# Recognition of an XRE family regulator by a helical minibinder

The target is an XRE family transcriptional regulator from Burkholderiales, and the sequence used may represent one domain of it.

Target sequence: MRTLVKDFGLYVRQLREAHAWSQEQLAEFAGLSRSYVSEVERGTVIASLITLDKLACAFGLTAAALLAPRRPQAARDAAPQTAPGSRDEEVTPEACRL

Starting binder, 86 residues: SEEELEEDKEILKVLLKDADEYIKENPEAAKEFTEKEAEKLLDAFFASGDYSARALLLSILENGSSTSSRLVYFSYMAKEVLKKMQ

Co-folded model of the target and the binder:
Amino acid sequence: MRTLVKDFGLYVRQLREAHAWSQEQLAEFAGLSRSYVSEVERGTVIASLITLDKLACAFGLTAAALLAPRRPQAARDAAPQTAPGSRDEEVTPEACRL
Amino acid sequence: SEEELEEDKEILKVLLKDADEYIKENPEAAKEFTEKEAEKLLDAFFASGDYSARALLLSILENGSSTSSRLVYFSYMAKEVLKKMQ
Repeated sequence: MRTLVKDFGLYVRQLREAHAWSQEQLAEFAGLSRSYVSEVERGTVIASLITLDKLACAFGLTAAALLAPRRPQAARDAAPQTAPGSRDEEVTPEACRL
Repeated sequence: SEEELEEDKEILKVLLKDADEYIKENPEAAKEFTEKEAEKLLDAFFASGDYSARALLLSILENGSSTSSRLVYFSYMAKEVLKKMQ
């Protein structure tokens, strides 16, 4: 049984690990204590709106993006094509002047 | 579900307490707040059909201004949403 608080904490952990950061490093970047970061990731505390904003800033995301990740499963399956390569070639800024 | 509703209530109550404490200590946070804008956000929220705590937070975060101003909007709006959850 998953909850919003647990799902949020898991996402924060996933983002931190994707950056190869320790909990202490994330805490430093967000201006939080390391123990509080641990509690947020485990879903044992409900992060305040101020904490949400601090975490989003540390990850380079908007607070809204941090709260509601919009990553479709199909995009994950097509990971090599997320580079701005061949798909951009069909709709380049200069090529789209029709 | 009843379990999701109780979780949403708990989240809103915890966040509301935090917001109200912040506003009490930082009254300048209400400088940009208007009841008219808050009512506009509430109307859009209730029209969405999704009354979850996450949806409320997203409506504020996507349309709000400063972090401190968002706390004032949250305090106002969460009180109204909690009344409807009763």

The site on the target is largely nonpolar. It comprises the amino-terminal segment from Met1 to Val5, a loop and helix from Ile46 to Asp53, and a stretch from Ala63 to Pro69. The binder meets these with helices 1, 4 and 5.

All structures and binding effects described here are computed predictions, not measurements. Mutations always refer to the binder, and target residues are identified as such.

## 1. Glu3Tyr/Arg54Ala

Glu3Tyr/Arg54Ala is predicted to bind far worse than the starting design, which is retained. Glu3, in helix 1, only grazes target Met1, whereas Arg54, in helix 4, rests against target Leu4 and Leu67. Alanine lacks the long aliphatic stem that can cover such leucines. This is a plausible cost, but the variant has no reliable pose and the tyrosine may contribute.

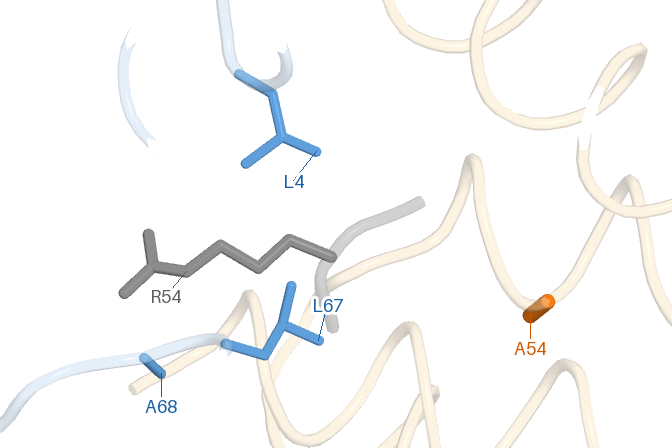
Arg54Ala, laid onto the earlier pose near target Leu4, Leu67 and Ala68, with the old side chain gray, the new one orange and target residues blue. The close-ups each come from a single predicted structure, whose polar contacts are dashed; the text follows the consensus of the predictions, so the two can differ.

## 2. Val14Thr/Arg70Lys

Val14Thr/Arg70Lys is expected to help and becomes the best design so far. In helix 1, threonine has much the same branched shape as valine and still lies against target Ile46. In helix 5, lysine preserves the salt bridge that arginine makes with target Asp53. Both mutations conserve the existing contacts, which therefore do not explain the gain.

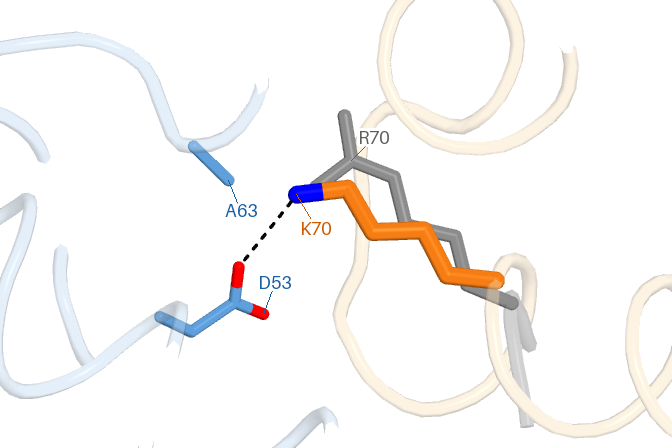
Arg70Lys with target Asp53 and Ala63.

## 3. Ile11Val/Asp18Phe

The calculation strongly disfavors Ile11Val/Asp18Phe. Ile11 in helix 1 fits among target Leu4, Val5 and Ile46, and Asp18, farther along, touches target Ser48. Valine may underfill the nonpolar cluster, while phenylalanine may crowd the small polar serine. No dependable pose emerges to distinguish these possibilities.

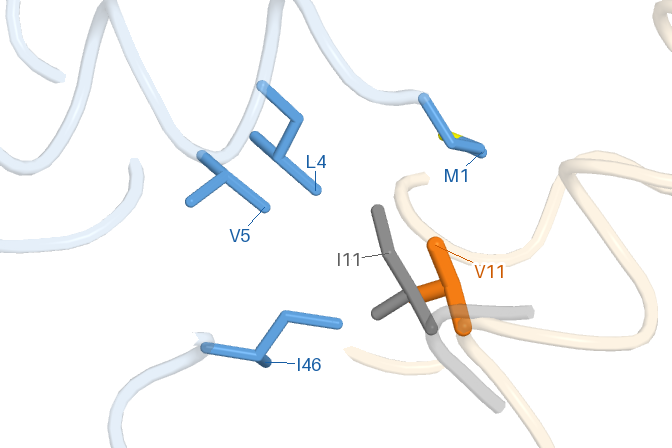
Ile11Val with target Met1, Leu4, Val5 and Ile46.

## 4. Glu7Tyr/Lys70Tyr

Glu7Tyr/Lys70Tyr is predicted to be highly damaging, and the binder's placement becomes uncertain. In the best design so far, Glu7 in helix 1 hydrogen-bonds to target Thr3, and Lys70 pairs with target Asp53. Tyrosine can form hydrogen bonds but is bulky and uncharged, so the variant probably weakens polar attachments in separate parts of the site.

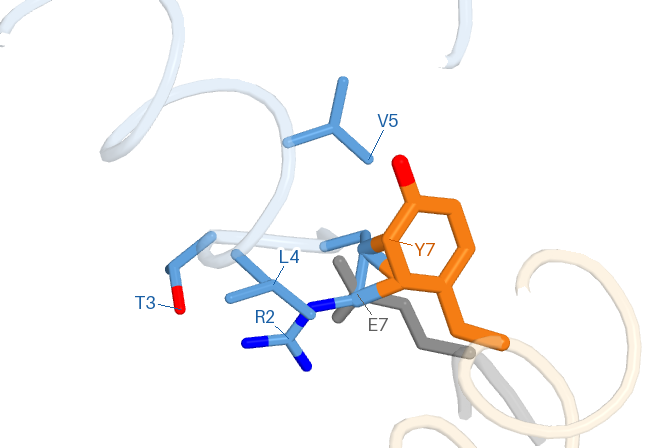
Glu7Tyr beside target Arg2, Thr3, Leu4 and Val5.

## 5. Leu61Trp/Thr67Tyr

Leu61Trp/Thr67Tyr is expected to hurt severely. Leu61 in helix 4 nestles among target Leu52, Ala63, Ala64 and Leu67. Tryptophan keeps only Ala63 from this patch, turning instead to target Leu49 and hydrogen-bonding to target Asp53. In helix 5, tyrosine exchanges Thr67's hydrogen bond to target Asp53 for one to the backbone of target Ile50.

Binder Leu15 gains contact with target Leu49, but the Lys70 salt bridge disappears, as does the packing of Arg54 on target Leu4 and Leu71 on target Ile50. The large rings appear to win new contacts at the expense of the surrounding fit.

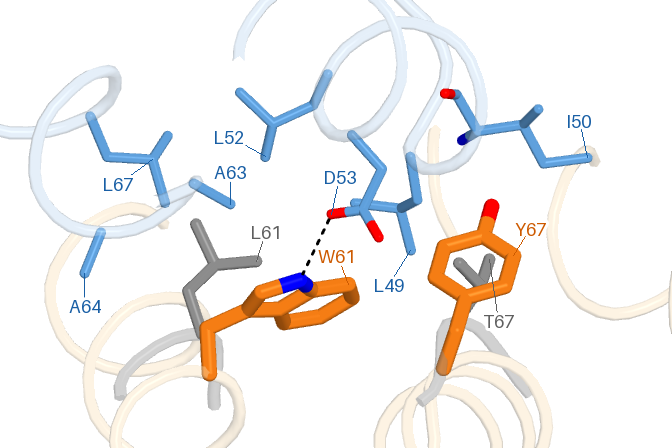
Leu61Trp/Thr67Tyr among target Leu49, Ile50, Leu52, Asp53, Ala63, Ala64 and Leu67.

## 6. Leu58Asp/Leu61Ala

Leu58Asp/Leu61Ala is predicted to diminish binding sharply and yields no trustworthy pose. These leucines occupy successive turns of helix 4, and both cover target Ala64 and Leu67. Aspartate brings a charge that is costly to bury against hydrocarbon, and alanine probably leaves much of the patch beneath position 61 uncovered.

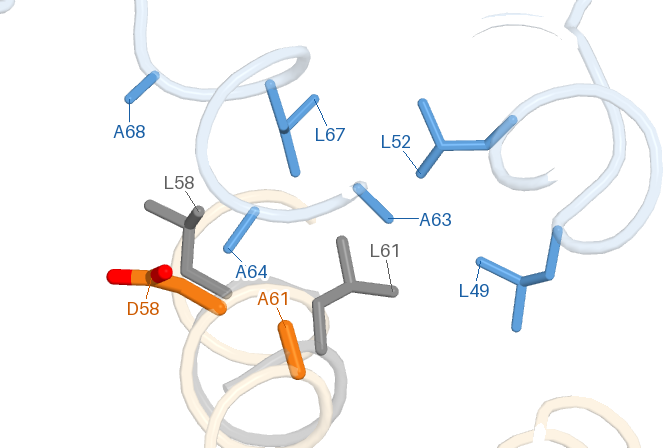
Leu58Asp/Leu61Ala, laid onto the earlier pose near target Leu52, Ala63, Ala64 and Leu67.

## 7. Leu56Phe/Gly64Phe/Tyr73His

Leu56Phe/Gly64Phe/Tyr73His is favored by the calculation, and all three mutations are carried forward. They lie in helix 4, the following loop and helix 5, respectively, and none makes lasting contact with the target before or after. Elsewhere, binder Thr67 ceases to pack against target Ile50. The contacts leave the improvement unexplained, although an effect on the binder's own fold is possible.

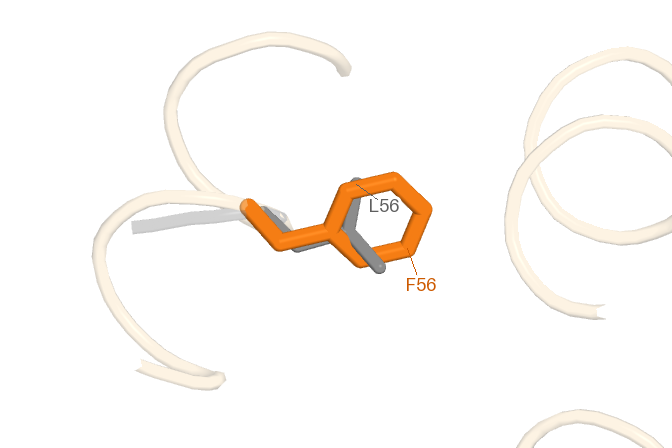
Leu56Phe, with no target residue near enough to be drawn.

## 8. Leu61Tyr/Thr67Asn

Leu61Tyr/Thr67Asn is predicted to bind much worse, with no convincing arrangement of the complex. Asparagine could in principle replace Thr67's hydrogen bond to target Asp53, though with different geometry. Tyrosine, like tryptophan earlier, may fit poorly where Leu61 meets target Leu52, Ala63, Ala64 and Leu67. Both aromatic substitutions accompany a change at binder position 67, so their own cost is unresolved.

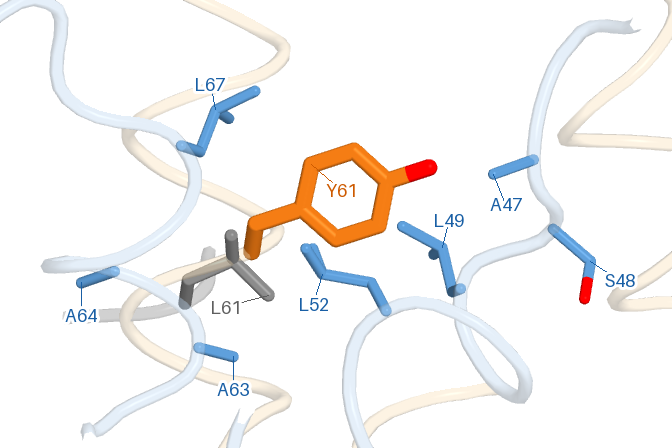
Leu61Tyr, laid onto the earlier pose near target Leu49, Leu52, Ala63, Ala64 and Leu67.

## 9. Lys70Tyr/Leu71Ile

Lys70Tyr/Leu71Ile, in helix 5, is strongly disfavored by the calculation. Tyrosine packs against target Asp53 and hydrogen-bonds to it, but the salt bridge is gone. Isoleucine retains Leu71's contact with target Leu49 and adds target Ile50. Together with variant 4, this suggests that a neutral hydrogen bond is a poor substitute for charge pairing here, although isoleucine's lower helix propensity could also matter.

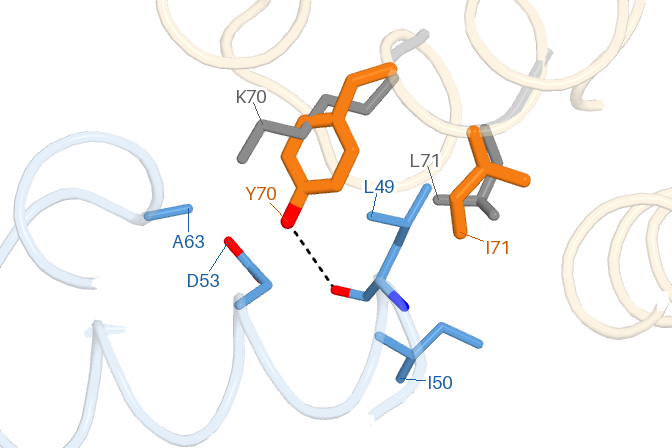
Lys70Tyr/Leu71Ile with target Leu49, Ile50 and Asp53.

## 10. Tyr22His/Arg54Lys/Leu58Thr

Tyr22His/Arg54Lys/Leu58Thr is predicted to be tolerated, with about no net change, and is not adopted. Histidine in helix 1 keeps a ring against target Ile50. Lys54 stays on target Leu4 while trading target Pro69 for Ala68. Thr58 gives up leucine's packing on target Ala64 and Leu67, merely brushing Leu67 and Ala68. Full coverage at position 58 thus seems dispensable, unless the other mutations offset its loss.

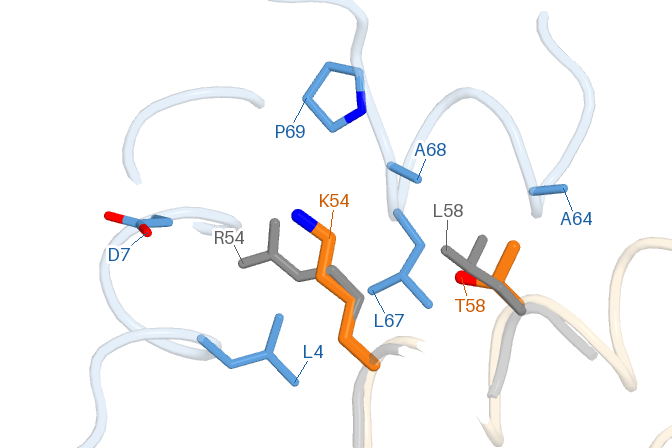
Arg54Lys/Leu58Thr near target Leu4, Ala64, Leu67, Ala68 and Pro69.

## 11. Ala53Tyr/Leu57Met

Ala53Tyr/Leu57Met is expected to hurt considerably, although both helix 4 positions gain contacts. Binder Ala53 scarcely reaches target Leu4, while tyrosine lies on target Leu4 and Leu67. Methionine adds target Leu49 to Leu57's contact with target Leu67. Meanwhile Asp18 loses target Ser48, Arg54 loses target Leu4, and Leu58 loses target Leu67. The added bulk may displace neighbors that already fit well.

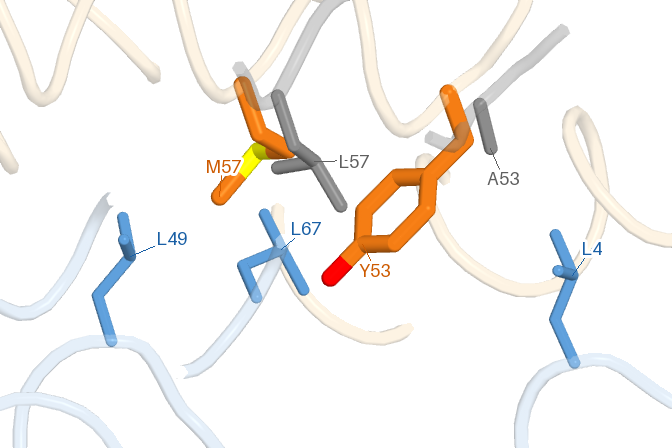
Ala53Tyr/Leu57Met with target Leu4, Leu49 and Leu67.

## 12. Glu7Arg/Thr67Phe/Phe74Asp

A large loss of binding is predicted for Glu7Arg/Thr67Phe/Phe74Asp, whose pose is unreliable. Glu7 accepts a hydrogen bond from the backbone of target Leu4, a role arginine's side chain cannot fill. Phenylalanine lacks the hydroxyl that Thr67 offers target Asp53. Aspartate puts a charge where Phe74, in helix 5, covers target Leu49. Any of these mismatches could be responsible.

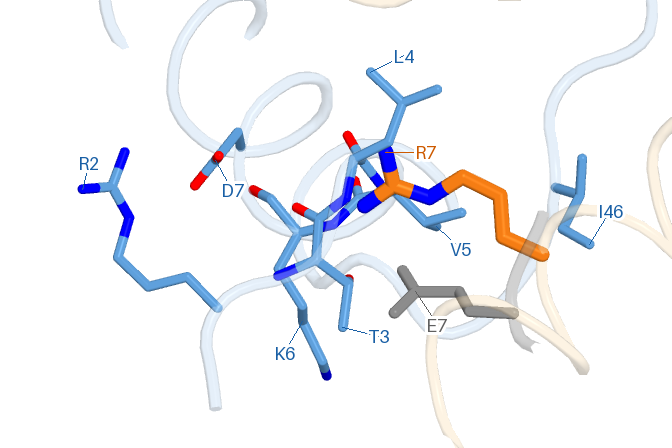
Glu7Arg, laid onto the earlier pose near target Arg2, Thr3, Leu4 and Val5.

## 13. Lys9Ile/Arg54Lys

Lys9Ile/Arg54Lys is predicted to boost binding and becomes the best design so far. Position 9, in helix 1, has no persistent target contact with either side chain. Lys54 lets go of target Pro69 but stays on target Leu4, consistent with a long stem being sufficient there. No new contact explains the gain, and since Arg54Lys also appears in the neutral variant 10, it cannot be credited alone.

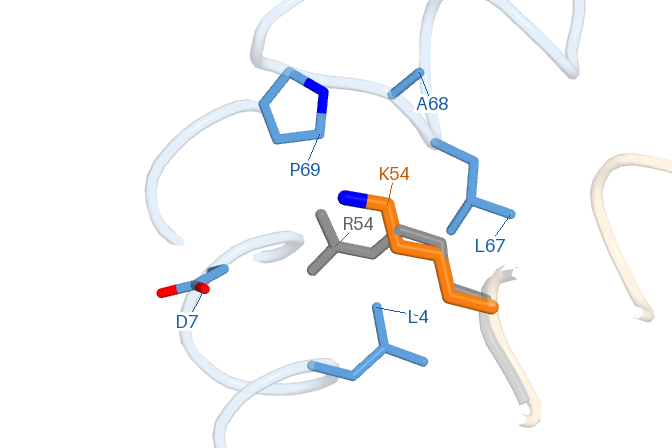
Arg54Lys near target Leu4, Leu67, Ala68 and Pro69.

## 14. Glu7Ile/Leu61Ser

Glu7Ile/Leu61Ser is predicted to be very damaging. Isoleucine loses the hydrogen bond to the backbone of target Leu4 and makes no stable contact in its place. Serine still touches target Ala63 and Ala64 but falls short of target Leu52 and Leu67. Binder Leu57 also leaves target Leu67, and Lys70 no longer packs on target Asp53, suggesting that the loosening spreads beyond the mutated positions.

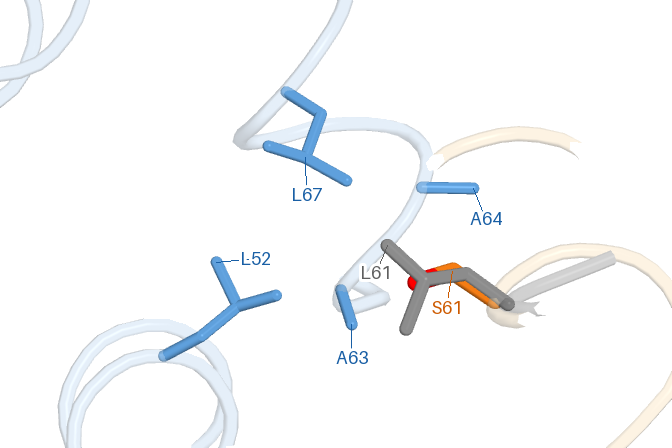
Leu61Ser with target Leu52, Ala63, Ala64 and Leu67.

## 15. Leu57Val/Leu58Ile

Leu57Val/Leu58Ile is predicted to bind worse. Both residues still touch target Leu67, but position 58 loses target Ala64 and Ala68. Binder Leu61 loses target Leu67, and Thr67 its hydrogen bond to target Asp53. New backbone hydrogen bonds, from Glu7 to target Val5 and Lys54 to target Leu67, apparently do not compensate. Adjacent beta-branched residues may suit helix 4 poorly, though threonine alone in this pair of positions is tolerated in variant 10.

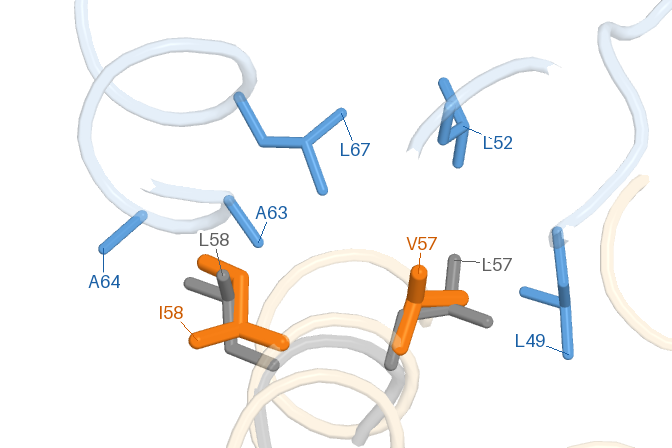
Leu57Val/Leu58Ile, with the old binder laid onto the new pose, near target Leu49, Ala64 and Leu67.

## 16. Glu7Lys/Glu10Gln/Leu57Glu

The calculation heavily disfavors Glu7Lys/Glu10Gln/Leu57Glu. Lys7 rests on target Met1 instead of bonding to the backbone of target Leu4. Gln10, in helix 1, loses glutamate's salt bridge with target Arg2. Glu57 remains against target Leu67, placing a charge beside a nonpolar surface. The binder shifts, drawing Ile11 off target Leu4 and Val5, and Leu61 off target Leu52. The lost polar contacts and the misplaced charge may all contribute.

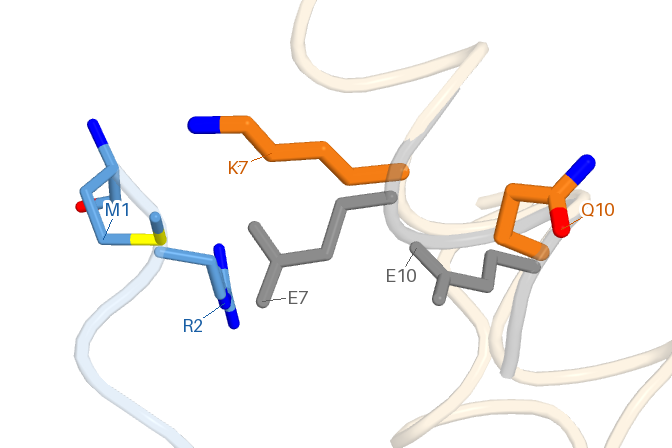
Glu7Lys/Glu10Gln, with the old binder laid onto the new pose, near target Met1 and Arg2.

## The resulting design

The best design overall is variant 13, which carries Lys9Ile/Val14Thr/Arg54Lys/Leu56Phe/Gly64Phe/Arg70Lys/Tyr73His. It is predicted to bind far better than the starting design, and its interface is modelled with confidence.

Final sequence: SEEELEEDIEILKTLLKDADEYIKENPEAAKEFTEKEAEKLLDAFFASGDYSAKAFLLSILENFSSTSSKLVHFSYMAKEVLKKMQ

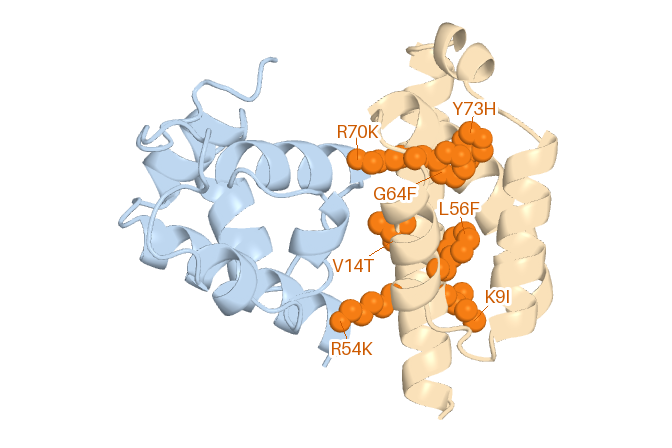
The whole final complex, with the target pale blue, the binder pale orange and side chains that differ from the start as orange spheres.

## What the target asks of a binder

The predictions favor a closely fitted nonpolar surface, though every variant combines mutations and each positional preference is an inference. In helix 1, Ile11 covers target Leu4, Val5 and Ile46, while Thr14, Leu15, Asp18 and Tyr22 follow the target from Ile46 to Ile50. In helix 4, Leu61 fills the patch around target Leu52, Ala63, Ala64 and Leu67, and both larger and smaller replacements appear only in disfavored variants. Leu57 and the more permissive Leu58 support it, and a long lysine or arginine at position 54 covers target Leu4. In helix 5, Leu71 and Phe74 cover target Leu49.

The favored polar contacts are equally specific. Glu7 accepts a hydrogen bond from the target backbone at Leu4, and Glu10 pairs with target Arg2. Target Asp53 is served by the small hydroxyl-bearing Thr67 and a positive charge at binder position 70.

The calculations argue against removing these polar partners, placing acids against the target's leucines, or forcing large rings into the fitted interface. The predicted gains come with conservative substitutions at the interface and changes away from it.